Student: The target is an XRE family transcriptional regulator from Ammonifex degensii: MKLTRLKLLRLRRGLTCAEVARKLGYQRTYLSAIENGSVRAGEALRKTLAHFFACGEHELFDESGYARPE

The starting binder is this nanobody: QVQLQESGGGLVQAGGSLRLSCAASGRTFRIIMMGWFRQAPGKEREFVAAVLTSSGRTYNADSVKGRFTISRDNAKNTVSLQMNSLKPEDTAVYYCAAFKDDPEIDDVDRYWGQGTQVTVSS

In silico complex, binder last:
Amino acid sequence: MKLTRLKLLRLRRGLTCAEVARKLGYQRTYLSAIENGSVRAGEALRKTLAHFFACGEHELFDESGYARPE
Amino acid sequence: QVQLQESGGGLVQAGGSLRLSCAASGRTFRIIMMGWFRQAPGKEREFVAAVLTSSGRTYNADSVKGRFTISRDNAKNTVSLQMNSLKPEDTAVYYCAAFKDDPEIDDVDRYWGQGTQVTVSS
């Protein structure tokens, strides 16, 4: 399994995917797919996650909206 | 299920050092990260340091950068936190954490130790 930068930041916060999904108002399975790089994140979600983790969108996502590998 | 046992906490004067240790036992297969969090009275538990089991890469919170060093020993299921130049602000209960990849839930299982008290006096 390939670790993405987004997944690492979540783990460093000590949070489960379910906890983040609940806090941000998304389905857990959707957020899991986003953080594993399987599904493109739309602009709103990319901004929300960047804000939540206090980092830049480009640190988390590539130009196409997929989660960057660690 | 994973059991985590911390050791090495105690009382130390400001400027001093302590070394915390944490041993993981039980079903330790697929642990992908181990680390340390801490919780001071009246505050939320916060990240301190972590090490990835695959690459050995380490991460430190900004507040402890340059002062604390996390390492994984040869057993791979034991991590240590060397804490140097301790400050009263470092006073907290320190919790070992392990994150185990669980393919059945498409997420990680999170495990905590019971915590060890670190008290830094002026």
């Amino acid at each position: 399994m390939k670790l993405t930068r987004l997944k690492l930041l979540r783990l460093r916060r000590g949070l489960t995917c379910a906890e983040v999904a609940r806090k941000l108002g998304y389905q857990r399975t959707y957020l899991s797919a986003i953080e594993n790089g399987s599904v493109r994140a739309g602009e709103a979600l990319r901004k929300t996650l960047a804000h939540f983790f206090a980092c830049g969108e480009h640190e988390l996502f590539d130009e196409s909206g997929y989660a960057r590998p660690e | 299920q994973v059991q985590l046992q911390e050791s090495g906490g105690g009382l130390v004067q400001a400027g001093g050092s302590l070394r915390l240790s944490c041993a993981a036992s039980g079903r330790t297969f697929r642990i992908i990260m181990m680390g340390w969090f801490r919780q001071a009275p009246g505050k939320e538990r916060e990240f301190v340091a972590a090490v990835l089991t695959s690459s050995g890469r380490t991460y430190n919170a900004d507040s402890v950068k340059g002062r604390f060093t996390i390492s994984r020993d040869n057993a791979k299921n034991t991590v240590s936190l060397q804490m140097n130049s301790l400050k009263p602000e470092d006073t907290a209960v320190y919790y070992c954490a392990a994150f185990k990849d669980d393919p059945e839930i498409d997420d990680v299982d999170r495990y905590w130790g019971q915590g060890t008290q670190v008290t830094v006096s002026s």

Tutor: Every structure and outcome here is a computed prediction, with no lab measurement behind it.

Student: What does D101Y+I105T, in the binder's CDR3, do to the strength of the complex?

Tutor: Nothing notable is predicted, so the starting design stays the baseline. Y101 settles against target M1, which the aspartate only grazed, but T105 loses a backbone hydrogen bond to target R28. Neighbouring binder residues also trade contacts, so gains and losses may cancel.

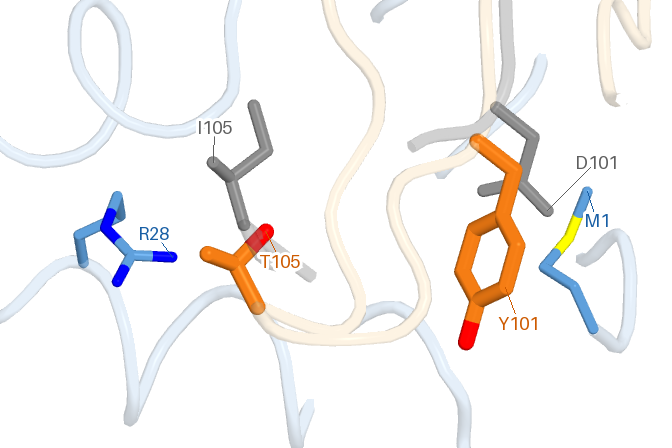
D101Y+I105T beside target M1 and R28, with old side chains gray, new ones orange and target residues blue. Here and below, any dashes link polar atoms that lie close in one sampled model; the discussion ignores those that don't recur across predictions.

Student: With D101Y+D107E, does the binder become less sticky toward the target?

Tutor: No, it is predicted to be stickier, and this becomes the baseline. Y101 again meets target M1. Binder D107 had a salt bridge to target R10 and contacts with C17; the longer E107 instead lies against target R28 and pairs with its charge. The previous step points toward the glutamate as the cause, but neither swap is tested alone.

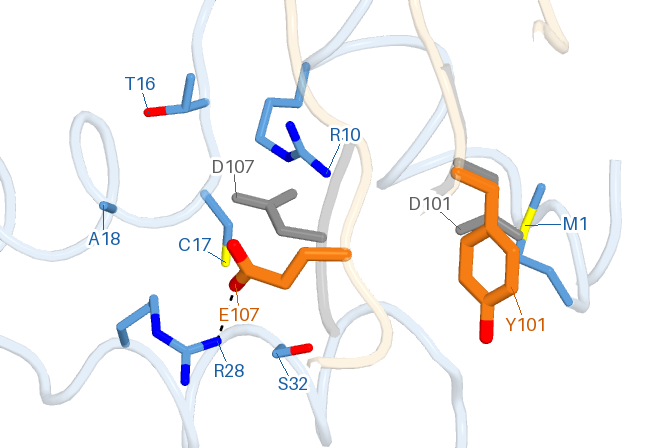
D101Y+D107E with target M1, R10, C17, R28 and nearby residues.

Student: Is I32F+Y59S tolerated without loss of affinity?

Tutor: No, predicted affinity falls. In CDR1, F32 extends its contact from target M1 to L3 and L11. In CDR2, S59 gives up target L8 and E70 for a hydrogen bond to R12, while binder F37 loses its hold on target R12 and G14. Either swap could be responsible.

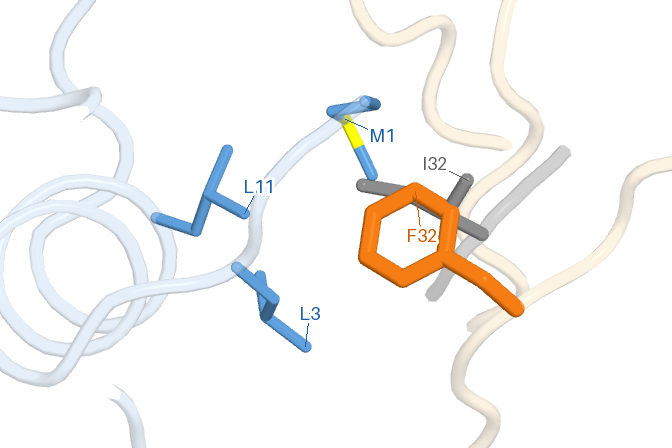
I32F with target M1, L3 and L11.

Student: What does E107T do to the strength of the complex?

Tutor: It weakens the modelled complex. The glutamate's packing and salt bridge with target R28 disappear, and threonine only brushes the surrounding target residues. It is probably too short to engage them, and it has no charge to offer the arginines.

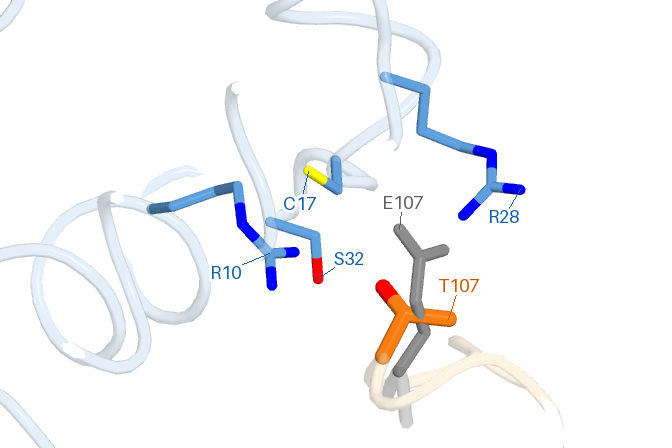
E107T with target R10, C17, R28 and S32.

Student: Does R30N make the binder less sticky?

Tutor: No, it is predicted to be about equally sticky, and the baseline keeps R30. Neither side chain at this CDR1 position makes lasting contact with the target, which probably explains the indifference.

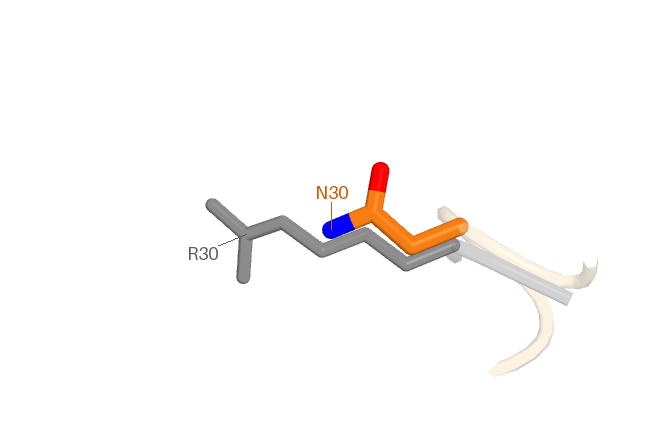
R30N, with no target residue near enough to draw.

Student: Is M33T+Y101F tolerated without loss of affinity?

Tutor: No, predicted affinity drops sharply. In the baseline, binder M33 in CDR1 rests on target L11, and Y101 on target M1. The variant cannot be placed reliably, so its contacts are unknown. A short, polar threonine may cover L11 poorly, but this step cannot separate that from losing the tyrosine's hydroxyl.

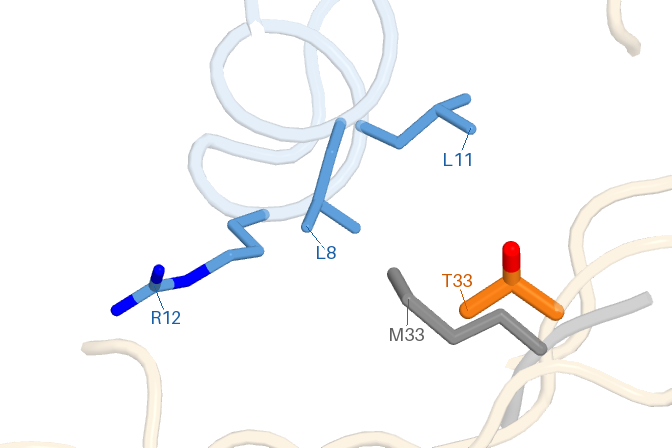
M33T with target L8, L11 and R12.

Student: What does Y59R+V108R do to the complex?

Tutor: It greatly weakens predicted binding, leaving no trustworthy arrangement of the pair. Binder Y59 touched target L8 and E70, and V108 in CDR3 touched target L11. Both swaps bring positive charge to greasy spots on an arginine-rich helix, so either could plausibly do the damage.

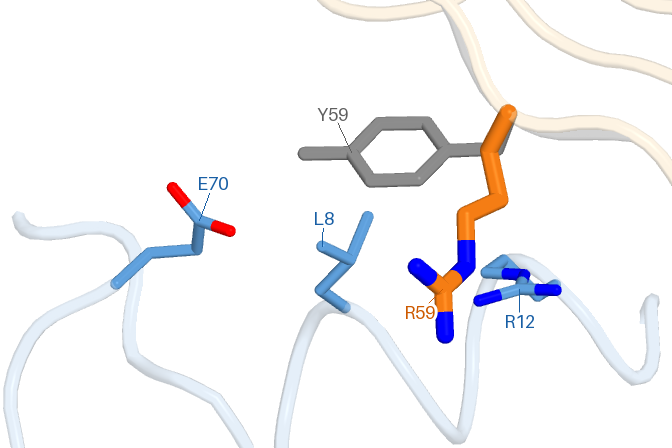
Y59R, with the variant laid onto the earlier design's pose, near target L8, R12 and E70.

Student: With L52W, does the binder become less sticky?

Tutor: Yes, less sticky in the prediction. The CDR2 leucine touches target L3, while tryptophan reaches L3, L8 and L11. Those added contacts do not explain the loss, though the bulky ring may fit awkwardly.

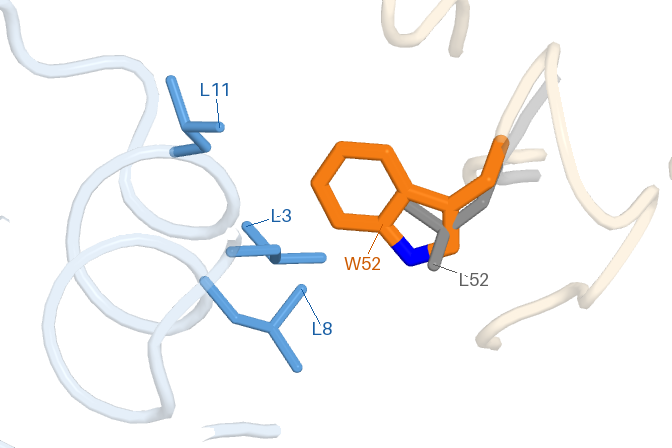
L52W with target L3, L8 and L11.

Student: Can the binder take R110K without losing affinity?

Tutor: No, it is expected to lose affinity. Lysine at this CDR3 position keeps the hydrogen bond to the backbone of target G14 but drops the salt bridge to target E19. Keeping the positive charge apparently does not preserve the fit.

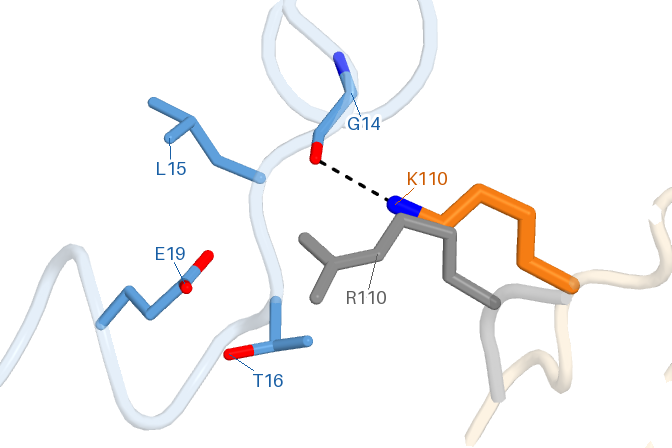
R110K with target G14, L15, T16 and E19.

Student: What does F99Y do to the strength of the complex?

Tutor: It is predicted to weaken it. The CDR3 ring still sits on target L11 and even gains a hydrogen bond to that residue's backbone, so the contacts show no obvious fault. Perhaps burying a hydroxyl costs more than the bond repays.

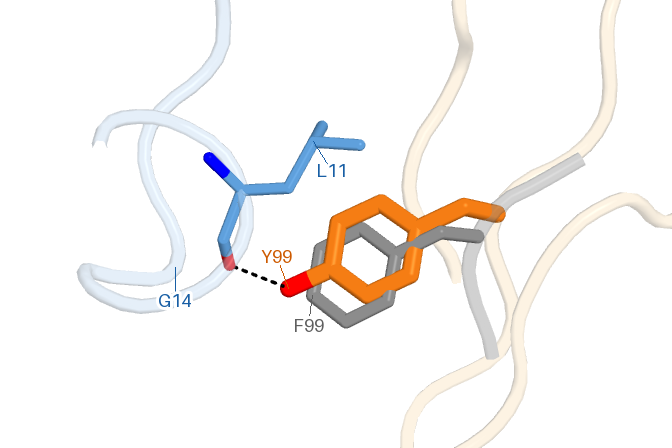
F99Y with target L11 and G14.

Student: Does Y59F leave the binder less sticky?

Tutor: No, computed stickiness is about the same, and Y59 stays. Phenylalanine loses the hydrogen bond to target E70, but keeps target L8 and leans on R12. The hydroxyl seems dispensable while the ring remains.

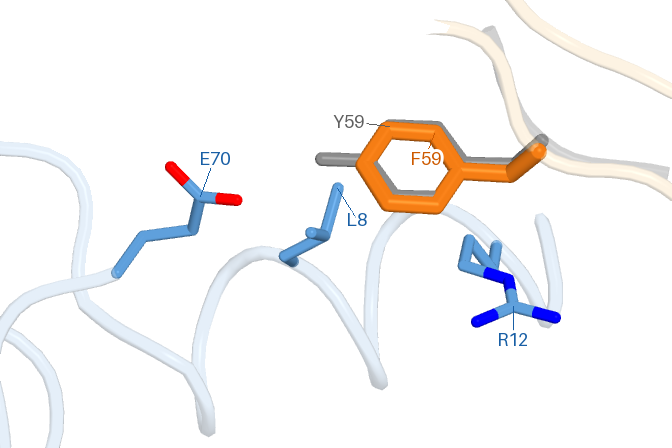
Y59F with target L8, R12 and E70.

Student: Is F99L tolerated without loss of affinity?

Tutor: No, the predicted loss is large, and no dependable binding pose emerges. Leucine is still hydrophobic, but lacks the broad, flat face that F99 lays on target L11. Together with F99Y, this suggests the site needs a ring without a polar tip.

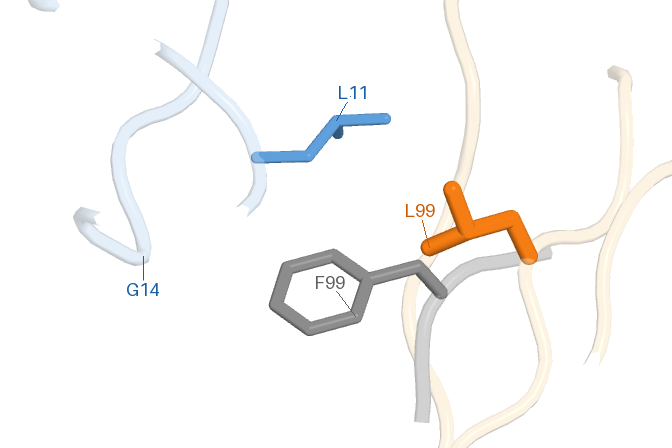
F99L with target L11 and G14.

Student: How does D106V affect the strength of the complex?

Tutor: The modelled complex weakens. The CDR3 aspartate hydrogen-bonds to target N36, whereas the valine variant has a backbone hydrogen bond to target S32. Valine's side chain cannot form such bonds, so it probably suits this polar patch less well.

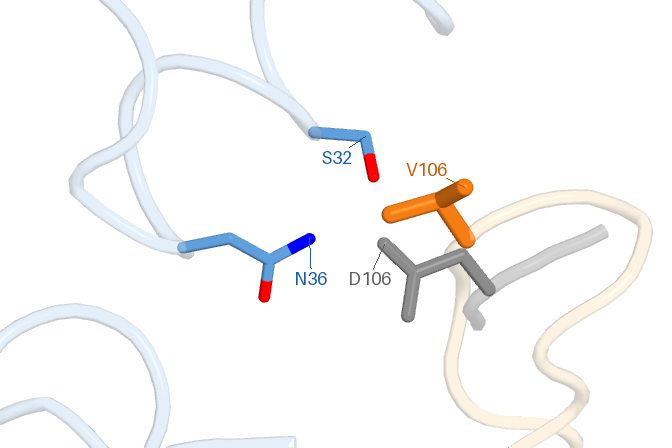
D106V with target S32 and N36.

Student: With L52S+Y101M, is the binder less sticky?

Tutor: Yes, it is predicted to be. S52 trades packing against target L3 for a hydrogen bond to target E70, while M101 still touches target M1. Salt bridges from binder R57 to target E70 and binder E107 to target R28 also go. New hydrogen bonds around E70 apparently fail to compensate, though neither swap can be blamed alone.

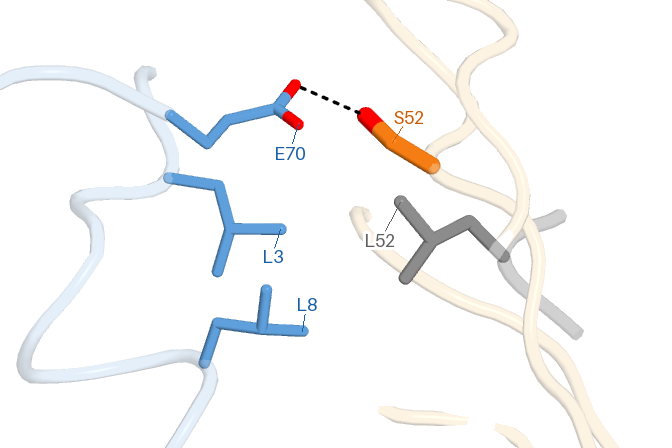
L52S with target L3, L8 and E70.

Student: Is R110I tolerated without loss of affinity?

Tutor: Yes, predicted affinity even improves, and the swap joins the baseline. Isoleucine gives up the arginine's bonds to target G14 and E19 and nestles against the target's G14, L15 and T16 loop. Binder W112 also gains contact with G14. Snug packing seems to suit this loop better than the polar links of arginine or lysine.

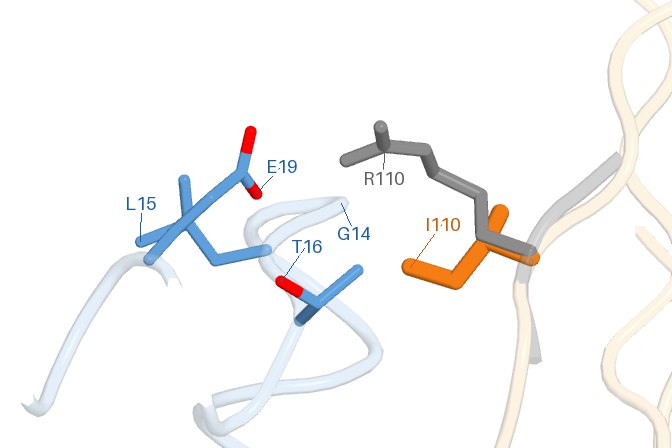
R110I with target G14, L15, T16 and E19.

Student: What does V108I do to the strength of the complex?

Tutor: It strengthens it in the prediction and is carried forward. One carbon larger, isoleucine keeps target L11 and also reaches target M1, probably filling the space better. Binder D106 shifts from target N36 to R28 and S32. Binder E107 loses its salt bridge to target R28, so that pairing appears not to be essential.

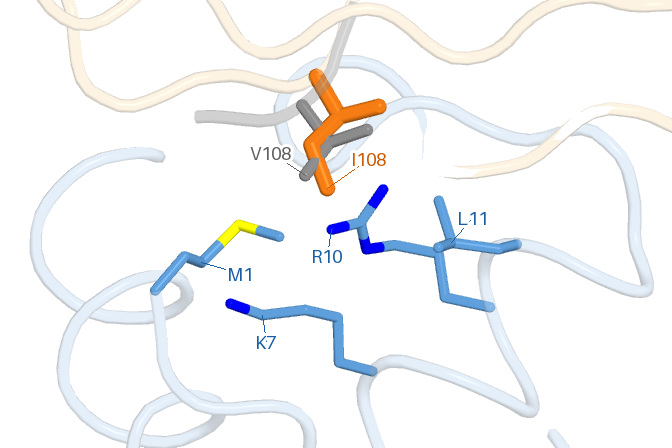
V108I with target M1, K7, R10 and L11.

Student: Does I108P make the binder less sticky?

Tutor: Yes, far less sticky by prediction. Proline lets go of target M1 and L11, and binder D106 and E107 lose their hydrogen bonds to target R28, S32 and C17. Its rigid ring may reshape CDR3, and new contacts, including a salt bridge from binder D109 to target R10, do not rescue it.

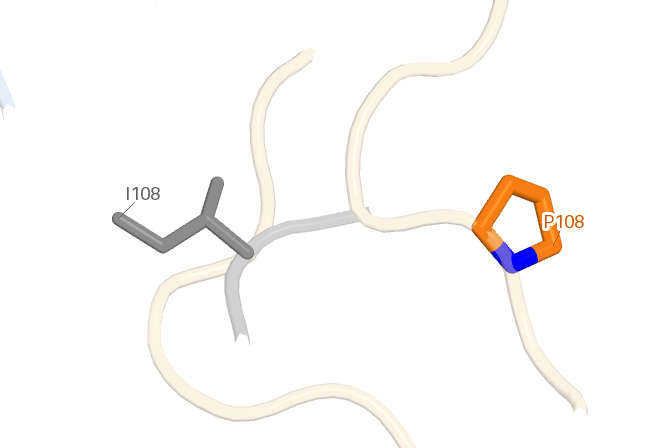
I108P, with the old binder laid onto the new pose and no target residue near enough to draw.

Student: Which design comes out best overall?

Tutor: The one carrying D101Y+D107E+V108I+R110I. It is predicted to bind far better than the start, though confidence in its interface is only moderate. Its sequence is: QVQLQESGGGLVQAGGSLRLSCAASGRTFRIIMMGWFRQAPGKEREFVAAVLTSSGRTYNADSVKGRFTISRDNAKNTVSLQMNSLKPEDTAVYYCAAFKYDPEIDEIDIYWGQGTQVTVSS

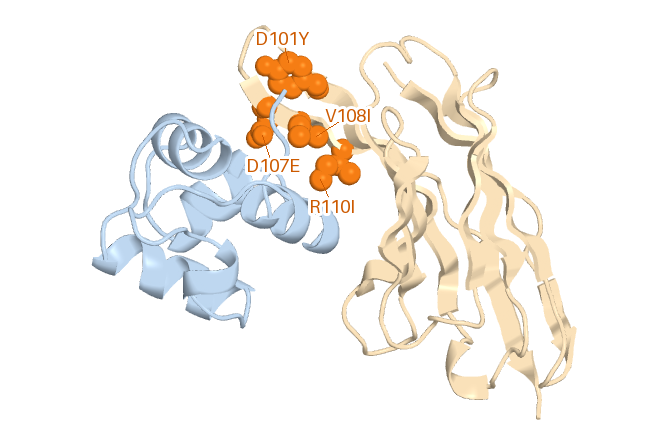
The whole final complex, with the target pale blue, the binder pale orange and the changed side chains as orange spheres.

Student: What does this target want from a binder?

Tutor: The predictions favor well-fitted hydrophobic cover over target M1, L3, L8 and L11. In the binder, that means phenylalanine at 99 and isoleucine at 108, alongside M33, leucine at 52, an aromatic ring at 59, and I32 and Y101 against target M1. For the target loop around G14, they favor isoleucine at 110, with framework F37, F47 and W112 covering target R12 and G14.

Along the polar edge, they favor aspartate at binder 106, bonding to target R28 and S32, and glutamate at 107, which ends up bonding to the backbone of target C17 and A18. Binder R57 pairs with target E70.

They argue against tyrosine or leucine at 99, tryptophan at 52, valine at 106, threonine at 107, proline at 108 and lysine at 110. Paired swaps also caution, less firmly, against charged or small polar residues on the hydrophobic face. Throughout, the predictions seem to reward the fit of a side chain more than an extra contact.